User: The target is the Asp23/Gls24 family envelope stress response protein from Corynebacterium.

Target sequence: MTTPSPSSQPEQRFQLFLDAAQRIKEAVTSLEGVAGLSAGSFGEISLLFAGARVGGIRKPSPREDTAIEIHVVVDVAAEKVLQELGTEIRRAAMAACPQLKRVDVIFADATLGTHV

Starting minibinder: SITFREFLEMGREKLEEIRAKYGPPPNPEMTIAILYDFLSKVAREHGIPATQLIRKVIKLVRQ

A model of the two together, with the target as the first chain:
Amino acid sequence: MTTPSPSSQPEQRFQLFLDAAQRIKEAVTSLEGVAGLSAGSFGEISLLFAGARVGGIRKPSPREDTAIEIHVVVDVAAEKVLQELGTEIRRAAMAACPQLKRVDVIFADATLGTHV
Amino acid sequence: SITFREFLEMGREKLEEIRAKYGPPPNPEMTIAILYDFLSKVAREHGIPATQLIRKVIKLVRQ
């Protein structure tokens, strides 16, 4: 059974699909001061989709698609003020996905930036 | 409003204070608890969002 259109819904209920999750991750990881995202020690901080996953983002409530956590690795060399960086990350995520109502930034780790 | 490097330095200074007050070598569990409590207060004072960096700082300063 396929239901490709949500037009009959009483309110346009947003669902956080893969394309939005990828846009959020790309927007955040492009910021100066972000070395990357942390998927946790076992990859447990992830959004899971059919045949794909986006590491470093999770929904703290599985039924709520407008609230996410972003787990960030700080690039220490960029010398960003952490509170300001958190605000930049939240704003970049919300710009990439305007349906988000809450973005929690978790600074999970810190690194000197480039690694080979 | 601090950078990670400034946060780390505050942790280093606190560890030196603990060692001076309690003498070397201090009890490791007590040292970690005092550091954690201190760094939690610093994070709140500087508006650092919900962060796991405290454990990272403690690991780095105790090396």
């Amino acid at each position: 059974m396929t239901t490709p259109s949500p037009s009959s819904q009483p309110e346009q209920r947003f669902q956080l699909f893969l394309d939005a999750a990828q846009r959020i991750k790309e927007a955040v990881t492009s910021l100066e001061g972000v070395a990357g995202l942390s998927a946790g020690s076992f990859g447990e901080i992830s959004l899971l989709f059919a045949g794909a996953r986006v590491g470093g983002i999770r929904k703290p409530s599985p039924r709520e698609d407008t609230a996410i956590e972003i787990h960030v690795v700080v690039d220490v060399a960029a010398e960003k003020v952490l509170q300001e960086l958190g605000t930049e990350i939240r704003r970049a995520a919300m710009a990439a996905c305007p349906q988000l109502k809450r973005v929690d930034v978790i600074f999970a780790d810190a690194t000197l930036g480039t690694h080979v | 409003s601090i950078t990670f490097r400034e946060f780390l330095e505050m942790g280093r200074e606190k560890l030196e204070e603990i060692r001076a007050k309690y003498g070397p070598p201090p009890n490791p569990e007590m040292t970690i608890a005092i550091l954690y409590d201190f760094l939690s207060k610093v994070a709140r004072e500087h508006g650092i969002p919900a962060t796991q960096l405290i454990r990272k700082v403690i690991k780095l300063v105790r090396q």

Model: All structures and binding outcomes here are computational predictions, not measurements.

User: What does P49L/Q52Y/L53Y do to the binder?

Model: Binder P49 rests on target F107, Q52 on target I106 and A108, and L53 on target L82, F107 and D109. Q52 and L53 also form backbone hydrogen bonds with F107. The mutant ranks far worse and has no reliable pose, perhaps because the tyrosines crowd this target strand.

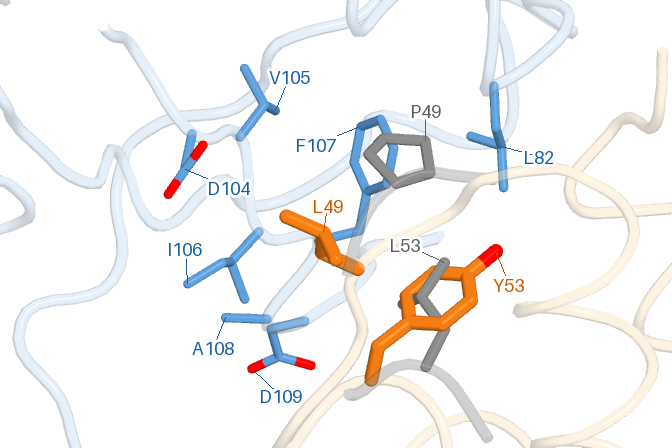
L53Y and P49L near target L82 and F107, with old side chains gray, new ones orange and target residues blue. These views use one predicted model apiece and draw its polar contacts as dashes; the text counts only contacts that most of the models share.

User: And A50F/Q52F?

Model: Binder A50 grazes target V105 to F107, while Q52 lies along the same strand. The predicted loss is large. No convincing complex forms, again suggesting little room for rings here.

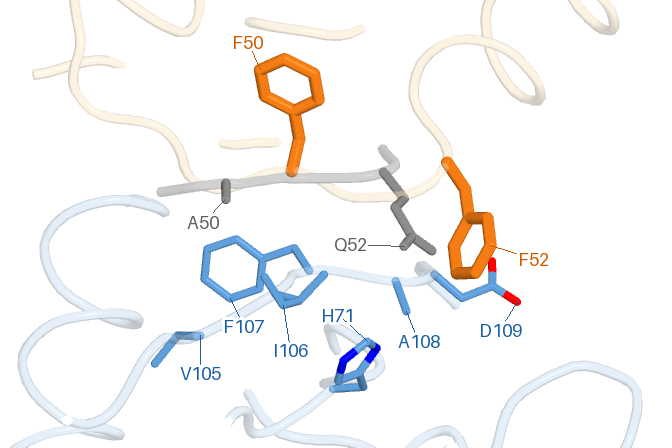
Q52F and A50F, overlaid on the template pose, beside target V105 to D109.

User: What about I48V/P49D?

Model: These binder loop residues touch target L82 and F107, respectively. Predicted binding is reduced. V48 reaches both and D49 bonds to the F107 backbone, but binder T3 loses target E79. The new hydrogen bond apparently cannot offset the other changes.

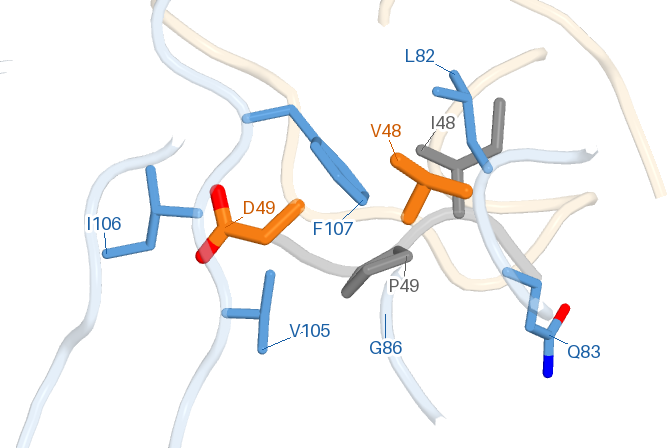
P49D and I48V with target L82 and F107.

User: How does H46N/P49Q fare?

Model: Binder H46, in helix 2, brushes target Q83, and P49 leans on target F107. The calculation favors this mutant, which becomes the template, the basis for subsequent mutations. Q49 meets target I106 and pairs with the F107 backbone, plausibly because glutamine has the backbone NH that proline lacks. Binder R5 gains target V76 and binder I48 gains Q83, though binder T3 loses target E79. N46 still only brushes Q83, but neither mutation can take sole credit.

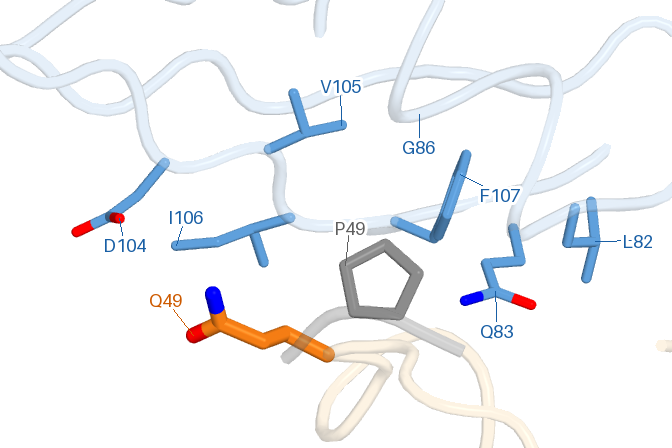
P49Q beside target I106 and F107.

User: What happens with F4V/I48M?

Model: Binder F4, in helix 1, sits against target V76 and A110, and I48 against target L82, Q83 and F107. Predicted affinity is far lower, with no dependable pose. Shrinking F4 may leave a hydrophobic gap, or flexible methionine may fit poorly.

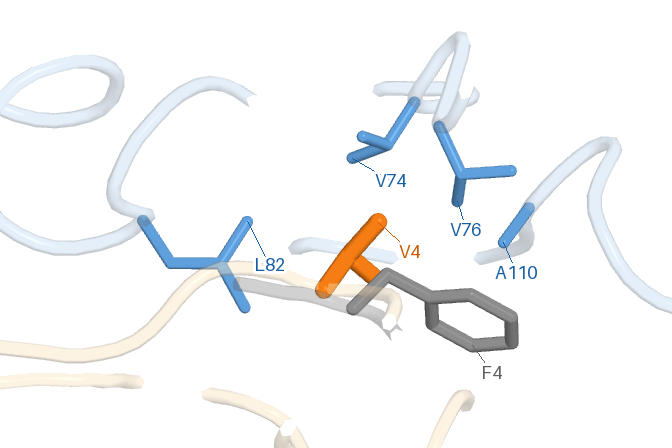
F4V near target V76 and A110.

User: And Q49F/A50L?

Model: Binder Q49 touches target I106 and bonds to target F107, which A50 skims. This mutant ranks worse. F49 meets target Q83 and F107, and L50 meets target L82, but the backbone bond and binder I48's contacts disappear. The larger side chains seem to displace I48.

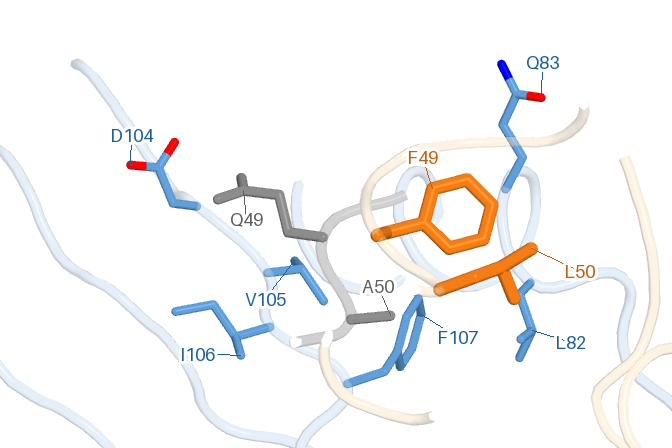
Q49F and A50L with target L82, Q83 and F107.

User: What does T3I/I48H do?

Model: Binder T3 lies against target K80 and V81, while I48 covers target L82, Q83 and F107. The calculation strongly disfavors the pair and cannot place the binder reliably. Polar histidine may suit that largely hydrophobic patch poorly.

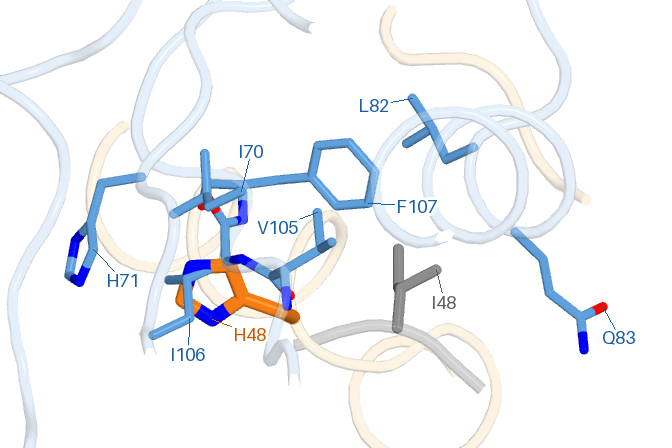
I48H, overlaid on the template pose, near target L82, Q83 and F107.

User: What about S1W/I2Y?

Model: At the binder's N-terminus, S1 grazes target V81 and I2 pairs with the backbone of target L82. Predicted binding is greatly reduced. W1 contacts target V81 and Q83, Y2 keeps the pairing, and binder K56 bonds to target A110. However, binder L53 loses its backbone bond to target F107, which may outweigh those additions.

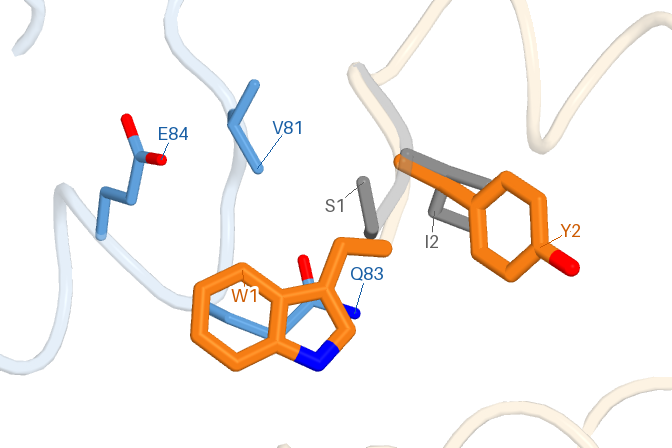
I2Y and S1W near target V81 and Q83.

User: And E13K/P25H?

Model: Neither binder E13, in helix 1, nor P25, in a loop, consistently touches the target. The result is a predicted gain, and this becomes the template. The new residues make no lasting contact either, so the interface does not explain it.

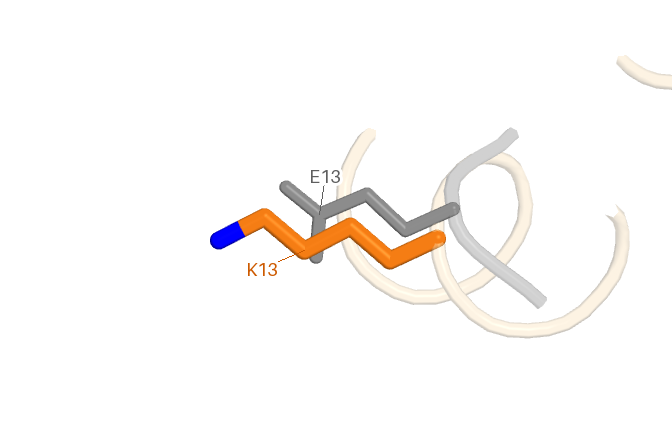
E13K, with no target residue close enough to draw.

User: How does F7L/Q52E/K59R compare?

Model: Binder Q52, in helix 3, touches target A108, while F7 and K59 have no stable target partner. The mutant ranks better, and all three mutations join the template. E52 stays on A108, L7 and R59 remain unengaged, and binder K56 gains a hydrogen bond to the backbone of target A110. Helix 3 may sit better, though the responsible mutation is unclear.

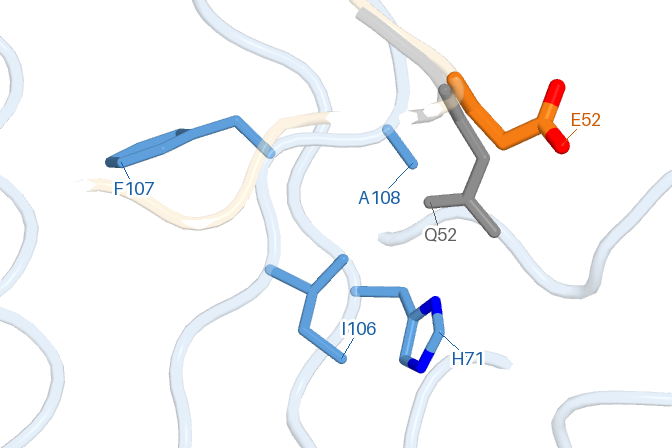
Q52E beside target I106 and A108.

User: What about N46H/Q49P?

Model: This restores the binder's starting residues where N46 skims target Q83 and Q49 engages target I106 and F107. A large predicted loss follows. H46 makes a backbone hydrogen bond to Q83, but P49 hardly reaches the strand and lacks the F107 bond, and binder K56 releases target A110. This supports a role for backbone pairing at position 49.

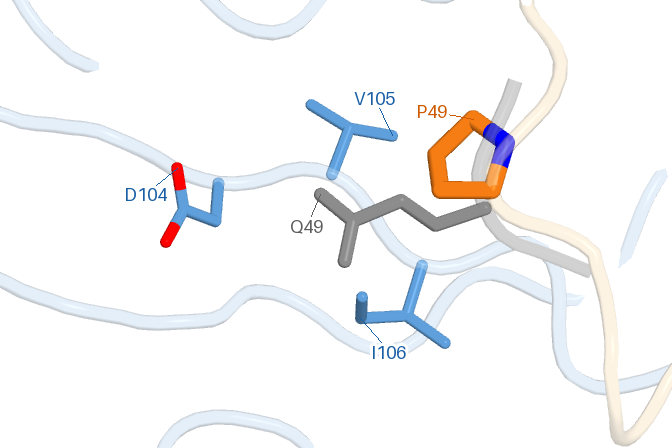
Q49P near target V105 and I106.

User: And T3Y/Q49W/A50V?

Model: Binder T3 contacts target K80 and V81, Q49 holds target I106 and F107, and A50 brushes F107. The mutant ranks far worse. Y3 adds target E79, W49 touches I106 and V50 meets F107, but the binder shifts, losing position 49's backbone bond and R5's packing against target V76 and E79. The added bulk probably disturbs the alignment.

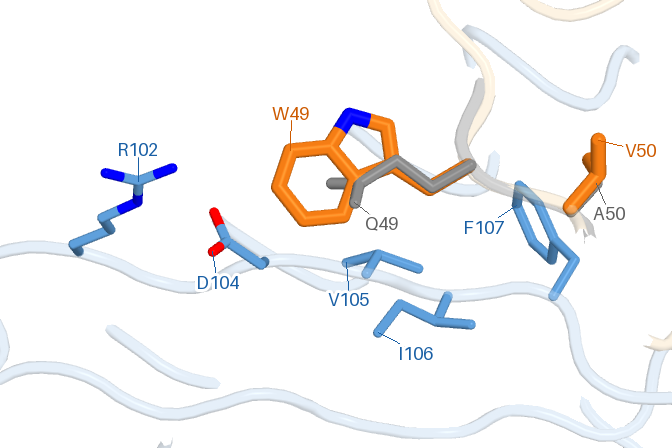
Q49W and A50V beside target I106 and F107.

User: What does R5N/L53K do?

Model: Binder R5 touches target V76 and forms a salt bridge with target E79, while L53 nestles against target F107, D109 and A110. Predicted affinity is much lower, and no credible pose emerges. Removing the bridge and putting charge into a hydrophobic contact could both contribute.

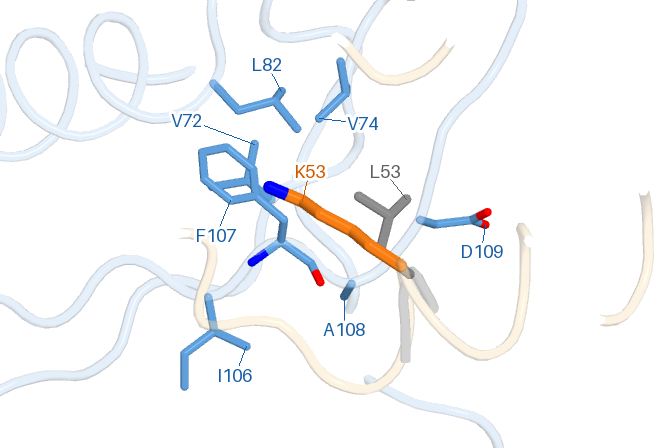
L53K, overlaid on the template pose, near target L82, F107 and D109.

User: And R5K/I48L?

Model: Binder R5 engages target V76 and E79, and I48 engages target L82, Q83 and F107. Predicted binding is essentially unchanged, so the template stays. K5 and L48 keep these contacts, salt bridge included, suggesting that charge and aliphatic character matter more than exact identity.

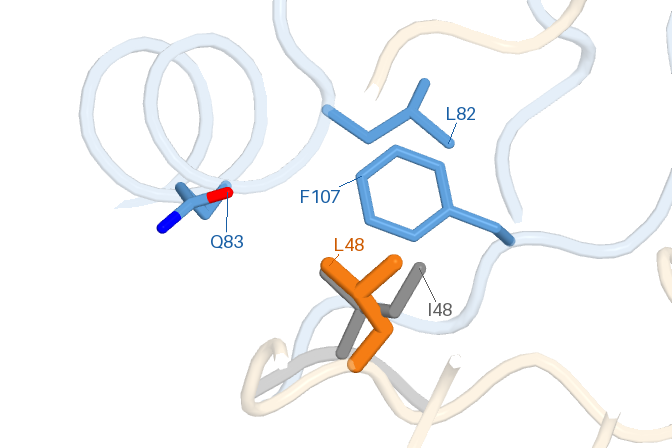
I48L with target L82, Q83 and F107.

User: How does N46Y/K56V fare?

Model: Binder N46 grazes target Q83, while K56 forms a salt bridge with target D109 and bonds to target A110. The mutant is strongly disfavored, and its placement is uncertain. Valine's side chain can make neither interaction, though the tyrosine may also interfere.

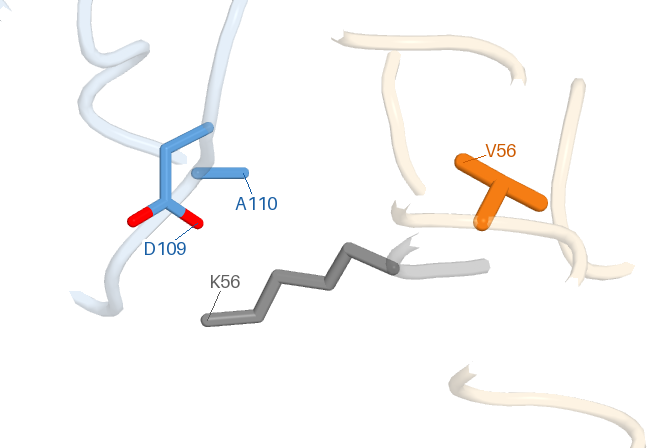
K56V, overlaid on the template pose, beside target D109 and A110.

User: What about R5S/Q49W/L53Y?

Model: Binder R5 bridges to target E79, Q49 pairs with target F107, and L53 contacts target F107, D109 and A110. Predicted binding falls sharply, leaving no trustworthy pose. Lost charge and crowding along the strand are both plausible causes.

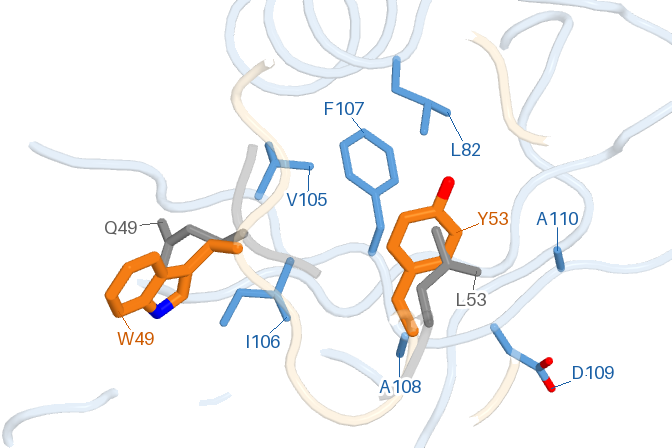
L53Y and Q49W, overlaid on the template pose, along target V105 to A110.

User: And N46S/K56Q?

Model: Binder N46 lightly touches target Q83, and K56 holds target D109 and A110. Predicted affinity is lower. S46 still skims Q83, while Q56 rests on D109 without the salt bridge or the A110 bond, so losing lysine is the likelier cause.

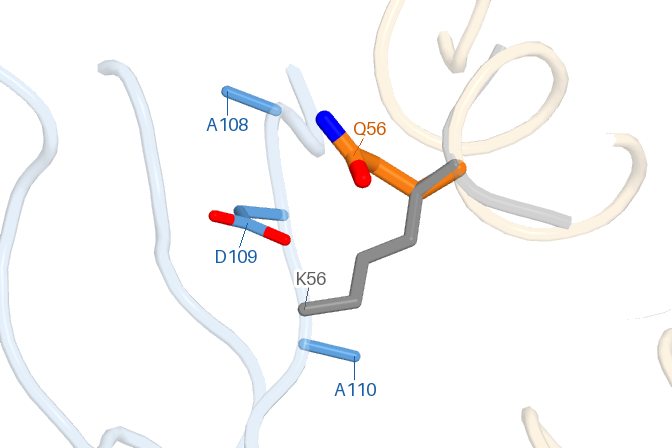
K56Q beside target D109 and A110.

User: Which design ranks best overall?

Model: The template carrying F7L/E13K/P25H/H46N/P49Q/Q52E/K59R, which ranks far better than the start and has a confidently predicted interface.

Final sequence: SITFRELLEMGRKKLEEIRAKYGPHPNPEMTIAILYDFLSKVARENGIQATELIRKVIRLVRQ

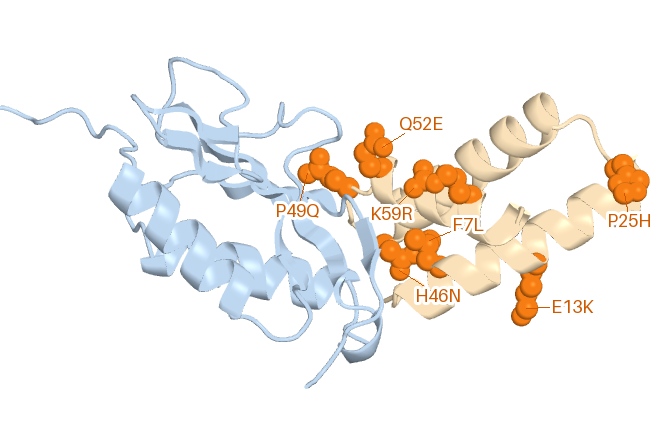
The final complex, with the target pale blue, the binder pale orange and side chains that differ from the start as orange spheres.

User: What does this target want from a binder?

Model: The predictions favor backbone pairing and hydrophobic contact, flanked by salt bridges. Binder I2 pairs with target L82, and binder Q49 with target F107. Glutamine is the best-supported choice at 49, alongside N46; the mutant with aspartate makes the same bond yet ranks worse.

Hydrophobic contact comes from binder F4 on target V76 and A110, isoleucine or leucine at binder 48 on target L82 and F107, and binder L53 on target F107 and A110. Positive side chains are favored opposite the acids: arginine or lysine at binder 5 for target E79, and lysine at binder 56 for target D109.

The calculation disfavors mutants that remove those charges, shrink F4, put polar residues at 48 or 53, restore proline at 49, or add aromatic bulk at binder positions 1 to 3, 49, 50, 52 or 53. Because every mutant combines mutations, these individual preferences remain inferences.